The target is a 2Fe-2S ferredoxin-type domain-containing protein from Gammaproteobacteria.

Target sequence: MITLTFVQPDDSRREIQAPLGANLMEVAVANGVDGILADCGGNLVCGTCHVVVPEAFQALLPEQSEMERDMLECVPHPQPNTRLCCQITLQAAHDGLELRVPLAQR

Starting antibody Fv, with heavy chain (HC) and light chain (LC) each numbered sequentially: VH: EVKLEESGGGLVQPGGSMKLSCAASGFDSSILRFDWVRQSPEKGLEWVAEIKSKSRNYAIHYAESVKGRFTVSRDDSKSSVYLQMNSLRAEDTGIYYCSGQVSAYWGQGTLVTVSA VL: QVVLTQSPGIMSASPGEKVTITCSASSSDIEIYWFQQKPGTSPKLWIYSTSNLVSGVPARFRGSGSGTSYSLTISRMEAEDAATYYCQQRGESSVTFGGGTKLEIK

Predicted starting complex, target first:
């Protein structure tokens, strides 16, 4: 189990426990995290599961595919540290990961 | 960008004490776990201690070789991690690194020499 | 506590050769991290959670293994790959490094 924190635009925080090997988007949806819509269910045809990931964890994330990069350019407020949750498989190295939910998904 | 910088190393006599500091910059350090790792030609890389993140209640663990002699602490308001070393021995000689988040980030190291 | 045994301790490889470095563990159900270190520099995390390349690590590197047997493989040796490689495991209350493998270029 690892601990994740979702930070809402109003700075409210929610800690969630997740099993190793879990998909980050599925964990967010299963726990009812507001602002994670997941319209396409992780099929890389929408950006509605995007989050801002702290710089401290960037080296521990998989390399973005061209499809993910393209999709992230289409979100309402593109940022350099933005990732799609559906592309992150949780590992022990991600324990303590703090994820900022953006103001808008579409 | 995350940066770690160790300081406080130097020459110390056996039985002496020394305090190392690690300054973290570039992000909220409270979400990170930190380790102290030392290196010598004889032993290579040797883990010394860890202090976990706020979400893990800052839990602390030590290598058996330093337990009872070394104390790790952190002050997130200063983005700093500390290693208090007491009752130093010749075998404690080495380069001491601060490393963050499962050793994804390393400082440059600070040399500790324990010699009469 | 988990003991990690690396093999070989020292090896040489010609440019273009495949290189395999092994890390044997005294217990199973672990995750292995790999570090590269060149003289006069700090170690660098190279592979996390057994098989995940850190961002920026060349694609010729691969981590694999399960149970008590793990390896780091370079598909085609390059001169810049000459370094000492360490494996590491992280337990709940302790961290262990292997003894290191010094890889030299012929």
């Amino acid at each position: 189990m690892i601990t994740l924190t979702f930070v809402q635009p109003d700075d409210s925080r929610r800690e969630i426990q997740a099993p190793l090997g879990a998909n980050l988007m599925e964990v967010a949806v299963a726990n009812g995290v507001d602002g994670i819509l997941a319209d396409c269910g992780g099929n890389l045809v929408c950006g509605t599961c995007h989050v801002v990931v702290p710089e401290a964890f960037q080296a521990l994330l998989p390399e973005q595919s061209e499809m993910e990069r393209d999709m992230l350019e289409c979100v309402p407020h593109p940022q350099p540290n933005t990732r799609l949750c559906c592309q992150i498989t949780l590992q022990a190295a991600h324990d303590g990961l703090e994820l900022r939910v953006p103001l808008a998904q579409r | 960008e995350v940066k770690l910088e160790e300081s406080g190393g130097g020459l110390v006599q056996p039985g002496g004490s020394m305090k190392l500091s690690c300054a973290a910059s570039g992000f909220d350090s409270s979400i990170l776990r930190f380790d102290w790792v030392r290196q010598s030609p004889e032993k290579g890389l040797e883990w010394v201690a860890e202090i976990k993140s706020k979400s893990r209640n800052y839990a602390i663990h030590y290598a058996e070789s330093v337990k009872g002699r070394f104390t790790v602490s952190r002050d997130d308001s200063k983005s700093s991690v500390y290693l208090q070393m007491n009752s130093l021995r010749a075998e404690d000689t080495g380069i001491y690194y601060c490393s963050g988040q499962v050793s994804a980030y390393w400082g440059q190291g600070t040399l500790v020499t324990v010699s009469a | 506590q988990v003991v990690l045994t690396q093999s070989p301790g020292i090896m040489s490889a010609s440019p273009g050769e495949k290189v395999t470095i092994t890390c044997s563990a005294s217990s199973s159900d672990i995750e292995i991290y790999w570090f590269q270190q060149k003289p006069g520099t700090s170690p660098k995390l190279w592979i996390y959670s057994t098989s995940n390349l850190v961002s920026g690590v060349p694609a010729r590197f691969r981590g694999s293994g399960s149970g008590t047997s793990y390896s780091l493989t370079i598909s085609r040796m390059e001169a810049e790959d000459a370094a000492t490689y360490y494996c590491q495991q992280r337990g709940e209350s302790s961290v262990t490094f292997g003894g290191g493998t010094k890889l030299e270029i012929k």

Every structure and every statement about binding here comes from prediction, not measurement.

## Mutant 1: HC Y105A

HC Y105, in CDR-H3, lies against target A56 and hydrogen bonds to the backbone of E55 and A56 in a short helix. With alanine in its place, the mutant comes out behind the starting design in the prediction. No reliable binding pose emerges. A methyl group can neither cover the helix as a ring does nor form hydrogen bonds, which probably accounts for the loss.

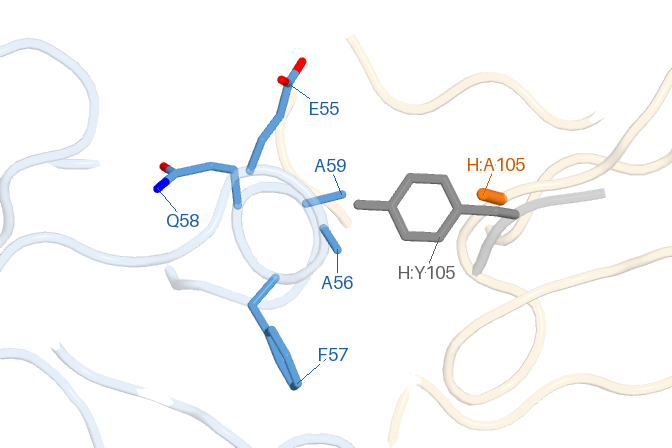
HC Y105A beside target E55, A56 and F57, with the old side chain in gray, the new one in orange and target residues in blue. In every panel, a dashed line is a polar contact in that particular model; only those that persist from model to model count as bonds in the text.

## Mutant 2: HC R56K + LC R90H

HC R56, in CDR-H2, forms a salt bridge with target D95 and a hydrogen bond to the backbone of M1, while LC R90, in CDR-L3, has no consistent contact with the target. Together the substitutions are predicted to be harmful. The model cannot place this mutant with confidence. Lysine keeps the charge but may not span both partners as arginine does, although the LC change could also be responsible.

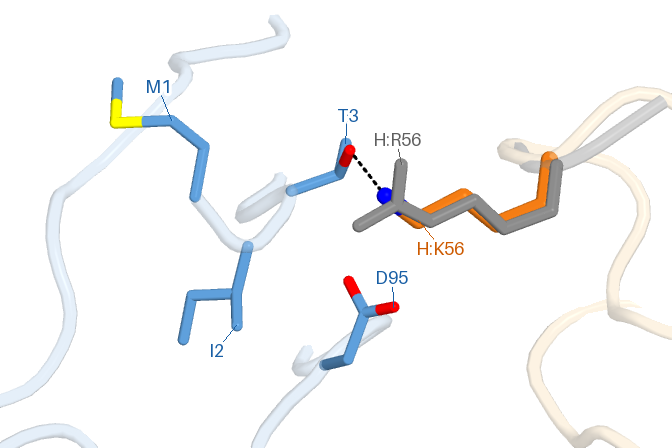
HC R56K near target M1 and D95.

## Mutant 3: HC Y105H

Histidine now replaces the CDR-H3 tyrosine that rests on target A56 and bonds to the backbone of E55 and A56. This mutant comes out far ahead in the prediction and becomes the best design so far. HC H105 keeps the packing and the hydrogen bond at A56 but gives up the bond to E55. The contacts alone do not explain so large a gain; a compact polar ring may simply fit the helix better than a long one.

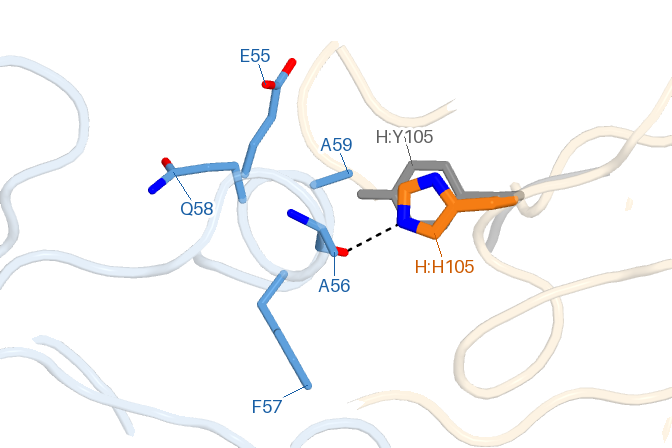
HC Y105H beside target E55, A56 and F57.

## Mutant 4: HC S55L

HC S55, in CDR-H2, only grazes target T3, E15 and G96. Leucine here is predicted to be harmless but no improvement, and it is not retained. It packs against those same residues, while HC R56 loses its bond to target M1 and LC Y48 its packing on A93. The gains and losses plausibly cancel.

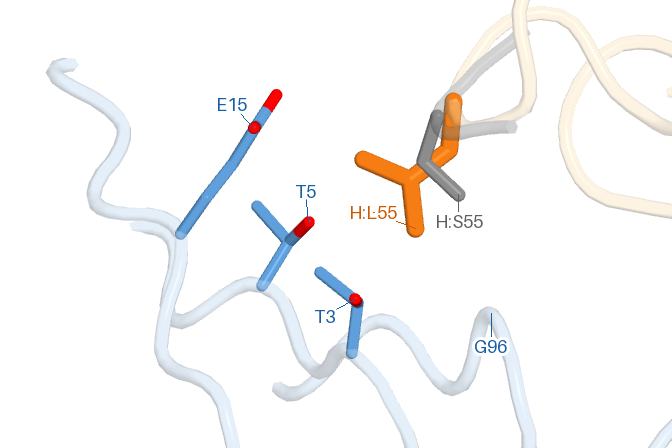
HC S55L near target T3, E15 and G96.

## Mutant 5: HC L32E

HC L32, in CDR-H1, sits against the nonpolar helix residues A56 and F57 of the target. Substituting glutamate is predicted to be very harmful. The mutant has no dependable pose, probably because a carboxylate pressed onto this hydrophobic patch would shed water without finding a partner for its charge.

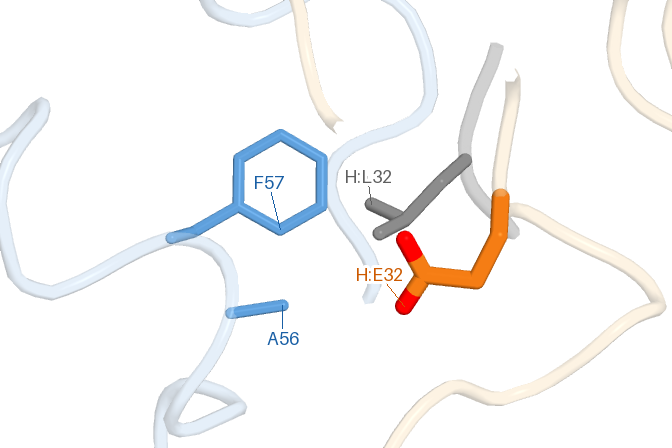
HC L32E beside target A56 and F57.

## Mutant 6: HC R56N + LC Y33F

HC R56 links target M1 and D95, and LC Y33, in CDR-L1, brushes target A92 and A93. The double mutant falls far behind the best design so far in the prediction. Its placement on the target is uncertain. Asparagine is too short and lacks the charge to reproduce the arginine's salt bridge, and phenylalanine removes a hydroxyl, but this mutant cannot separate the two effects.

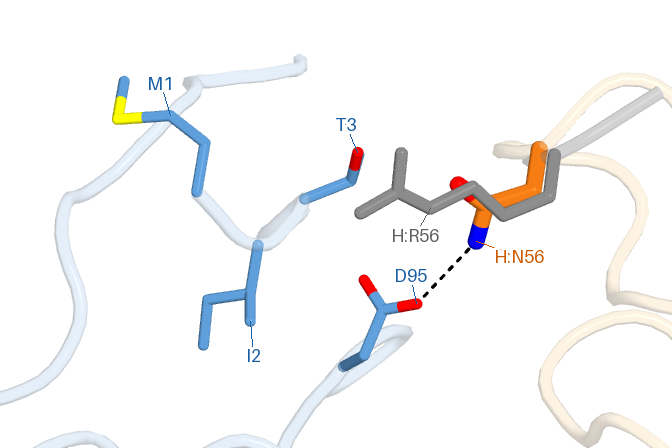
HC R56N near target M1 and D95.

## Mutant 7: HC S55K

Lysine replaces the CDR-H2 serine that lightly touches target T3, E15 and G96. The substitution is predicted to be harmful. HC K55 forms salt bridges with target E15 and E98 and a hydrogen bond to T5, but it also approaches the positive R13, and HC R56 loses its bond to M1. Since leucine loses that bond too at no net cost, repulsion and the price of desolvating a charge are likelier explanations.

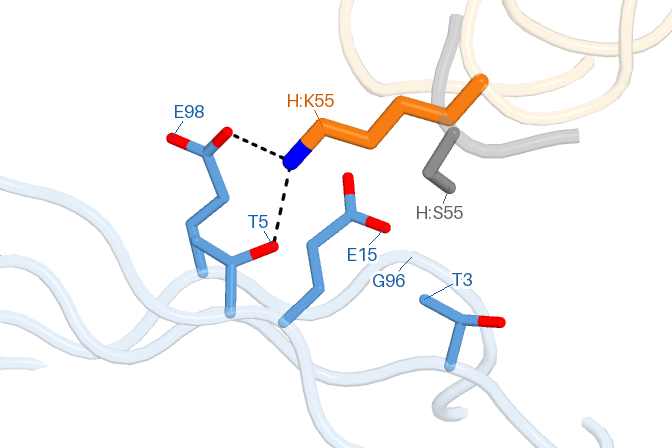
HC S55K among target T3, T5, E15 and E98.

## Mutant 8: HC V102I + LC Y33L

HC V102, in CDR-H3, packs against target L60 and A93, and LC Y33 makes glancing contact with A92 and A93. In the prediction, this pair comes out behind. HC I102 touches the same residues as valine, LC L33 has no lasting target contact, and the backbone hydrogen bond from LC G56 to target E63 disappears. The light chain may sit differently, though either substitution could be the cause.

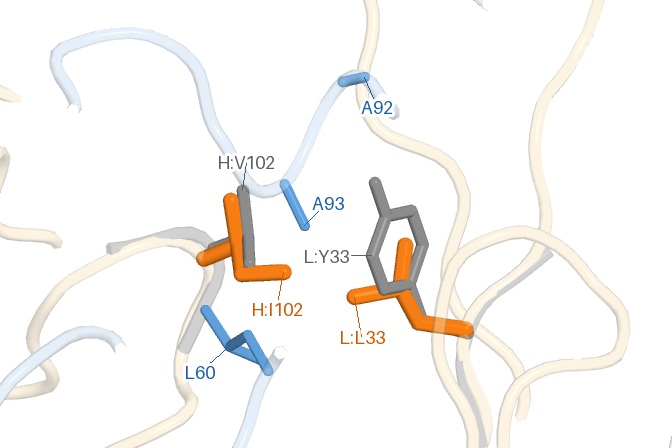
HC V102I + LC Y33L near target L60, A92 and A93.

## Mutant 9: LC Y33V

Here LC Y33, at the fringe of target A92 and A93, is changed alone, to valine. The prediction puts the mutant far behind. No convincing pose is found. The tyrosine's slight target contact hardly explains this, so it may instead support the neighbouring antibody loops in a way that a small branched side chain cannot.

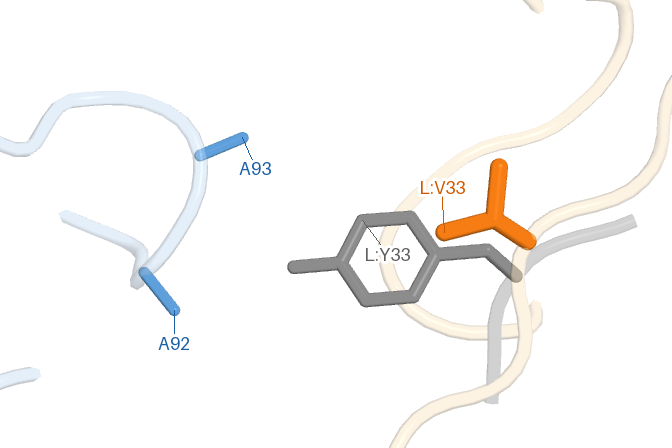
LC Y33V near target A92 and A93.

## Mutant 10: HC I31H

HC I31, in CDR-H1, nestles against target P54, F57 and E98. Histidine at this position is predicted to be strongly harmful. It packs against E98 and hydrogen bonds to it, and HC S55 gains contact with target T3, but the packing on P54 and F57 is gone. A polar bond appears to be poor compensation for uncovering these nonpolar rings.

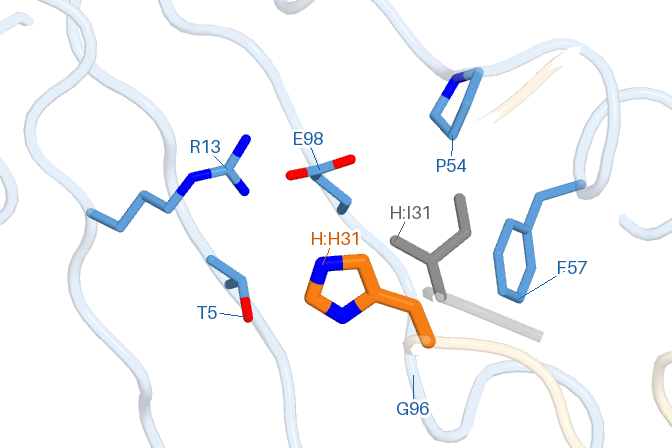
HC I31H among target P54, F57 and E98.

## Mutant 11: HC A104V

HC A104, in CDR-H3, touches L60 in a loop of the target. Valine is predicted to be helpful, and it joins HC Y105H in the best design so far. It still packs against L60, and HC F27 now reaches target A56. The larger nonpolar side chain probably fills the space beside the leucine more completely.

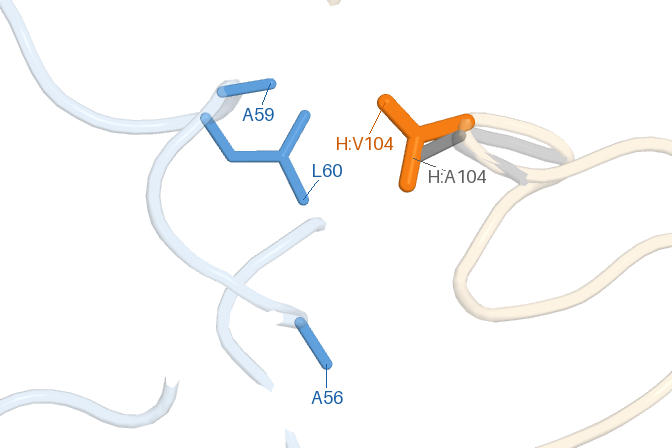
HC A104V beside target A56, A59 and L60.

## Mutant 12: LC Y33W

Tryptophan replaces the CDR-L1 tyrosine that skims target A92 and A93. This mutant comes out well behind in the prediction, by a large margin. The model settles on no trustworthy pose. As both a larger and a smaller side chain fare badly, the site may need tyrosine's particular shape, not just an aromatic ring.

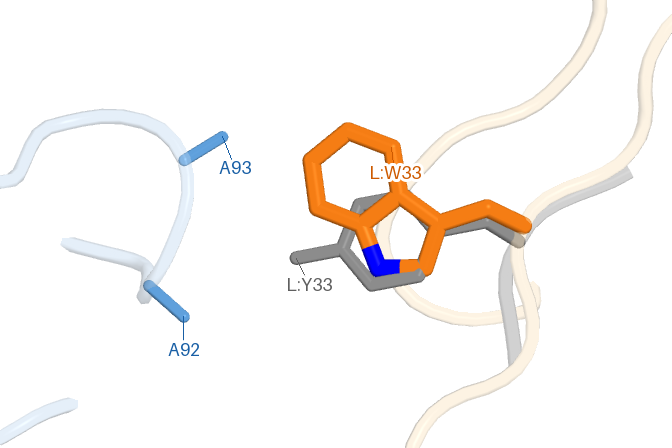
LC Y33W near target A92 and A93.

## Mutant 13: HC V104R + LC E31V

HC V104 rests on target L60, while LC E31, in CDR-L1, is only marginally in contact with Q91 and A92. The combination is predicted to be very harmful. Its binding pose is unresolved. A long, charged arginine seems ill suited to a nonpolar spot that accepts alanine and valine, but the loss of the LC glutamate may contribute too.

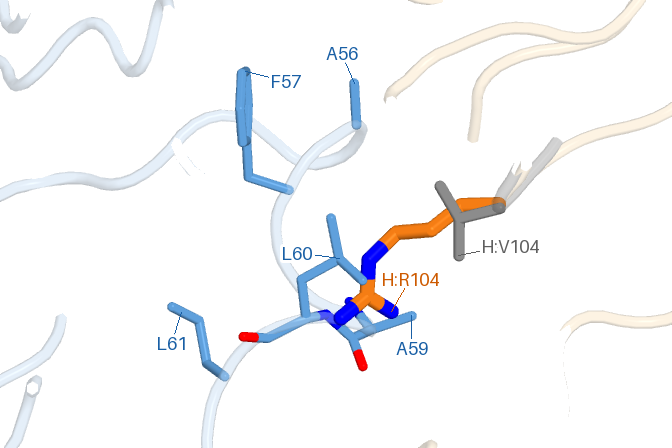
HC V104R, laid onto the earlier design's pose, near target F57, A59 and L60.

## Mutant 14: HC R33Y + LC S55R

In the best design so far, HC R33 of CDR-H1 forms a salt bridge with target D95. LC S55, in CDR-L2, touches target A59 and shares a backbone-to-backbone hydrogen bond with it. The mutant comes out ahead in the prediction, and both substitutions are carried forward.

HC Y33 packs against D95 and hydrogen bonds to it, while LC R55 keeps the A59 contacts and extends onto Q58. Elsewhere, HC S55 gains packing on target T3 and HC E1 loses its backbone bond to E55. Broader packing may outweigh the lost salt bridge, but neither substitution can be credited alone.

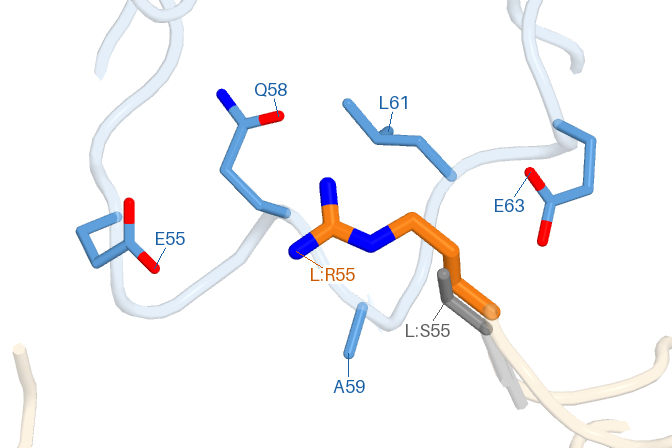
LC S55R beside target Q58 and A59.

## Mutant 15: HC R56I

HC R56, which engages target D95 and the backbone of M1, is changed on its own to isoleucine. The substitution is predicted to be harmful. HC I56 merely packs against D95, HC Y33 loses its hold on that aspartate, and HC V2 no longer touches target E55. Together with the lysine and asparagine mutants, this suggests that the site favors arginine's combination of reach, charge and hydrogen bond donors.

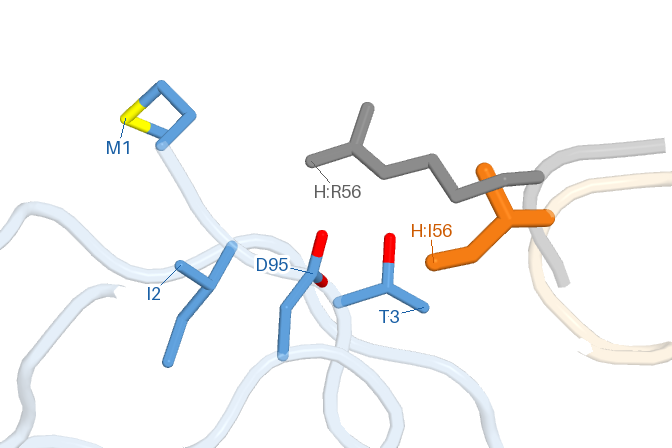
HC R56I near target M1 and D95.

## Mutant 16: LC S49Y

LC S49, in CDR-L2, lies against target Q91. With tyrosine there, the design drops far behind in the prediction. The new side chain still packs against Q91, so the contacts offer no clear explanation. One possibility is that the ring is too bulky for a space that suits serine.

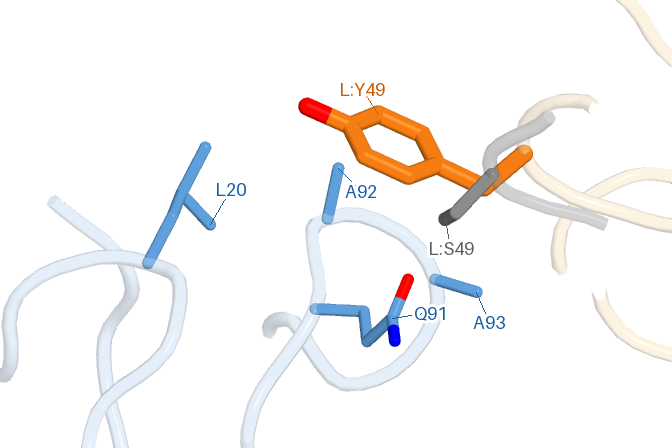
LC S49Y near target Q91, A92 and A93.

## Mutant 17: LC Y33F

This substitution removes only the hydroxyl from LC Y33, which lightly contacts target A92 and A93. It is predicted to be harmful, though less so than valine or tryptophan was. LC F33 keeps no regular contact with the target, and HC S55 loses its packing on T3. The hydroxyl therefore seems to matter along with the ring's shape, and its removal may have contributed to the result of mutant 6.

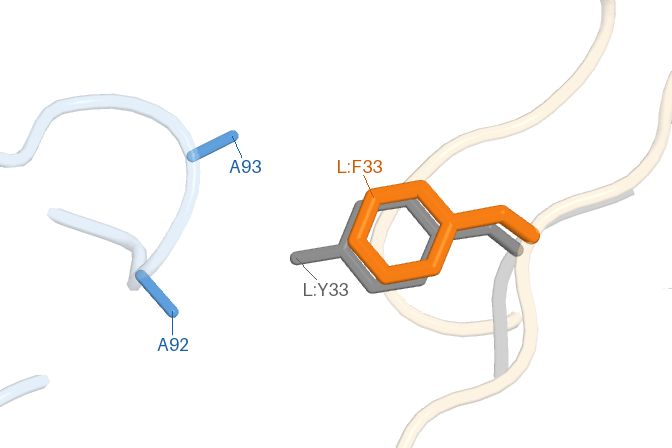
LC Y33F near target A92 and A93.

## Mutant 18: HC S55Y

HC S55 now packs against target T3, on a strand. Tyrosine in its place comes out level in the prediction and is not adopted. It spreads over target T3, E15, G96 and E98 and hydrogen bonds to T5 and E98, while HC K54 gains a salt bridge with E98. However, HC Y33 loses its packing and hydrogen bond at D95. As with leucine, new contacts here seem to come at the expense of existing ones.

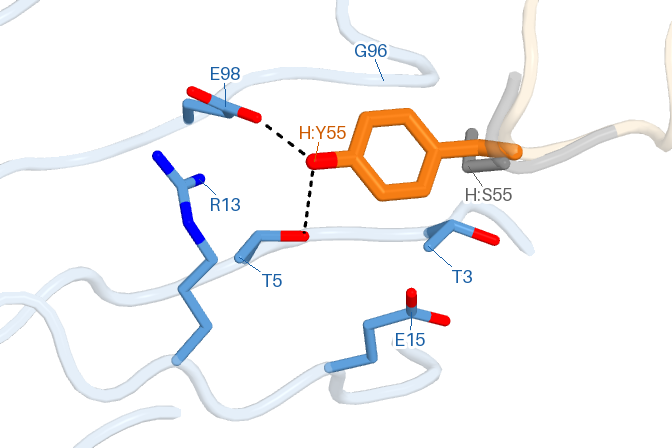
HC S55Y among target T3, T5, E15, G96 and E98.

## The resulting design

The best design overall is mutant 14, which carries HC R33Y + A104V + Y105H and LC S55R. It comes out far ahead of the starting design in the prediction, with a confidently modelled interface.

Final sequence: VH: EVKLEESGGGLVQPGGSMKLSCAASGFDSSILYFDWVRQSPEKGLEWVAEIKSKSRNYAIHYAESVKGRFTVSRDDSKSSVYLQMNSLRAEDTGIYYCSGQVSVHWGQGTLVTVSA VL: QVVLTQSPGIMSASPGEKVTITCSASSSDIEIYWFQQKPGTSPKLWIYSTSNLVRGVPARFRGSGSGTSYSLTISRMEAEDAATYYCQQRGESSVTFGGGTKLEIK

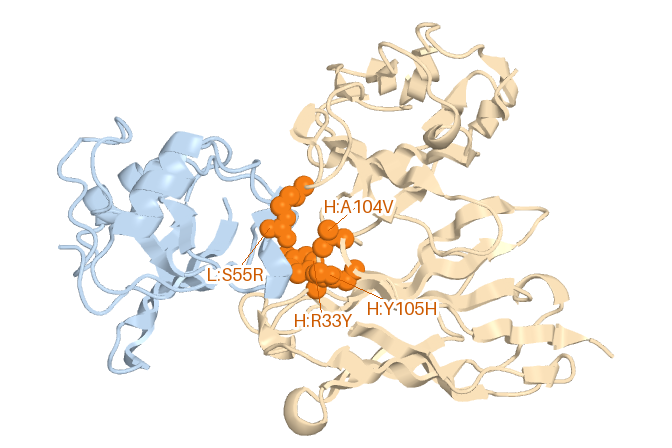
The final complex, with the target in pale blue, the binder in pale orange and side chains that differ from the start as orange spheres.

## What the predictions favor on this target

The core of the modelled interface is the nonpolar surface formed by target P54, A56, F57, L60 and A93. The predictions favor aliphatic side chains against it: isoleucine at HC 31, leucine at HC 32 and valine at HC 102 and 104. Exposed target backbone offers hydrogen bonds, best taken at A56 by histidine among the residues tried at HC 105. HC Q101, bonded to the backbone of A93 and D95, and LC Y48, bonded to that of L60, play similar parts but are untested.

Target D95 is the main polar anchor. The predictions favor arginine at HC 56, which also reaches M1. Tyrosine at HC 33 against D95 and arginine at LC 55 along Q58 and A59 are favored as a pair. On the light chain, serine is preferred to tyrosine at position 49, beside target Q91, and tyrosine is preferred to every alternative tried at position 33, despite its slight contact.

The predictions argue against polar or charged replacements at HC 31 and 32, against removing the ring at HC 105 and, less certainly, against arginine at HC 104. At HC 55, larger neutral side chains bring no net gain and lysine is unfavorable, so additional contacts with the target's strands do not by themselves improve predicted binding.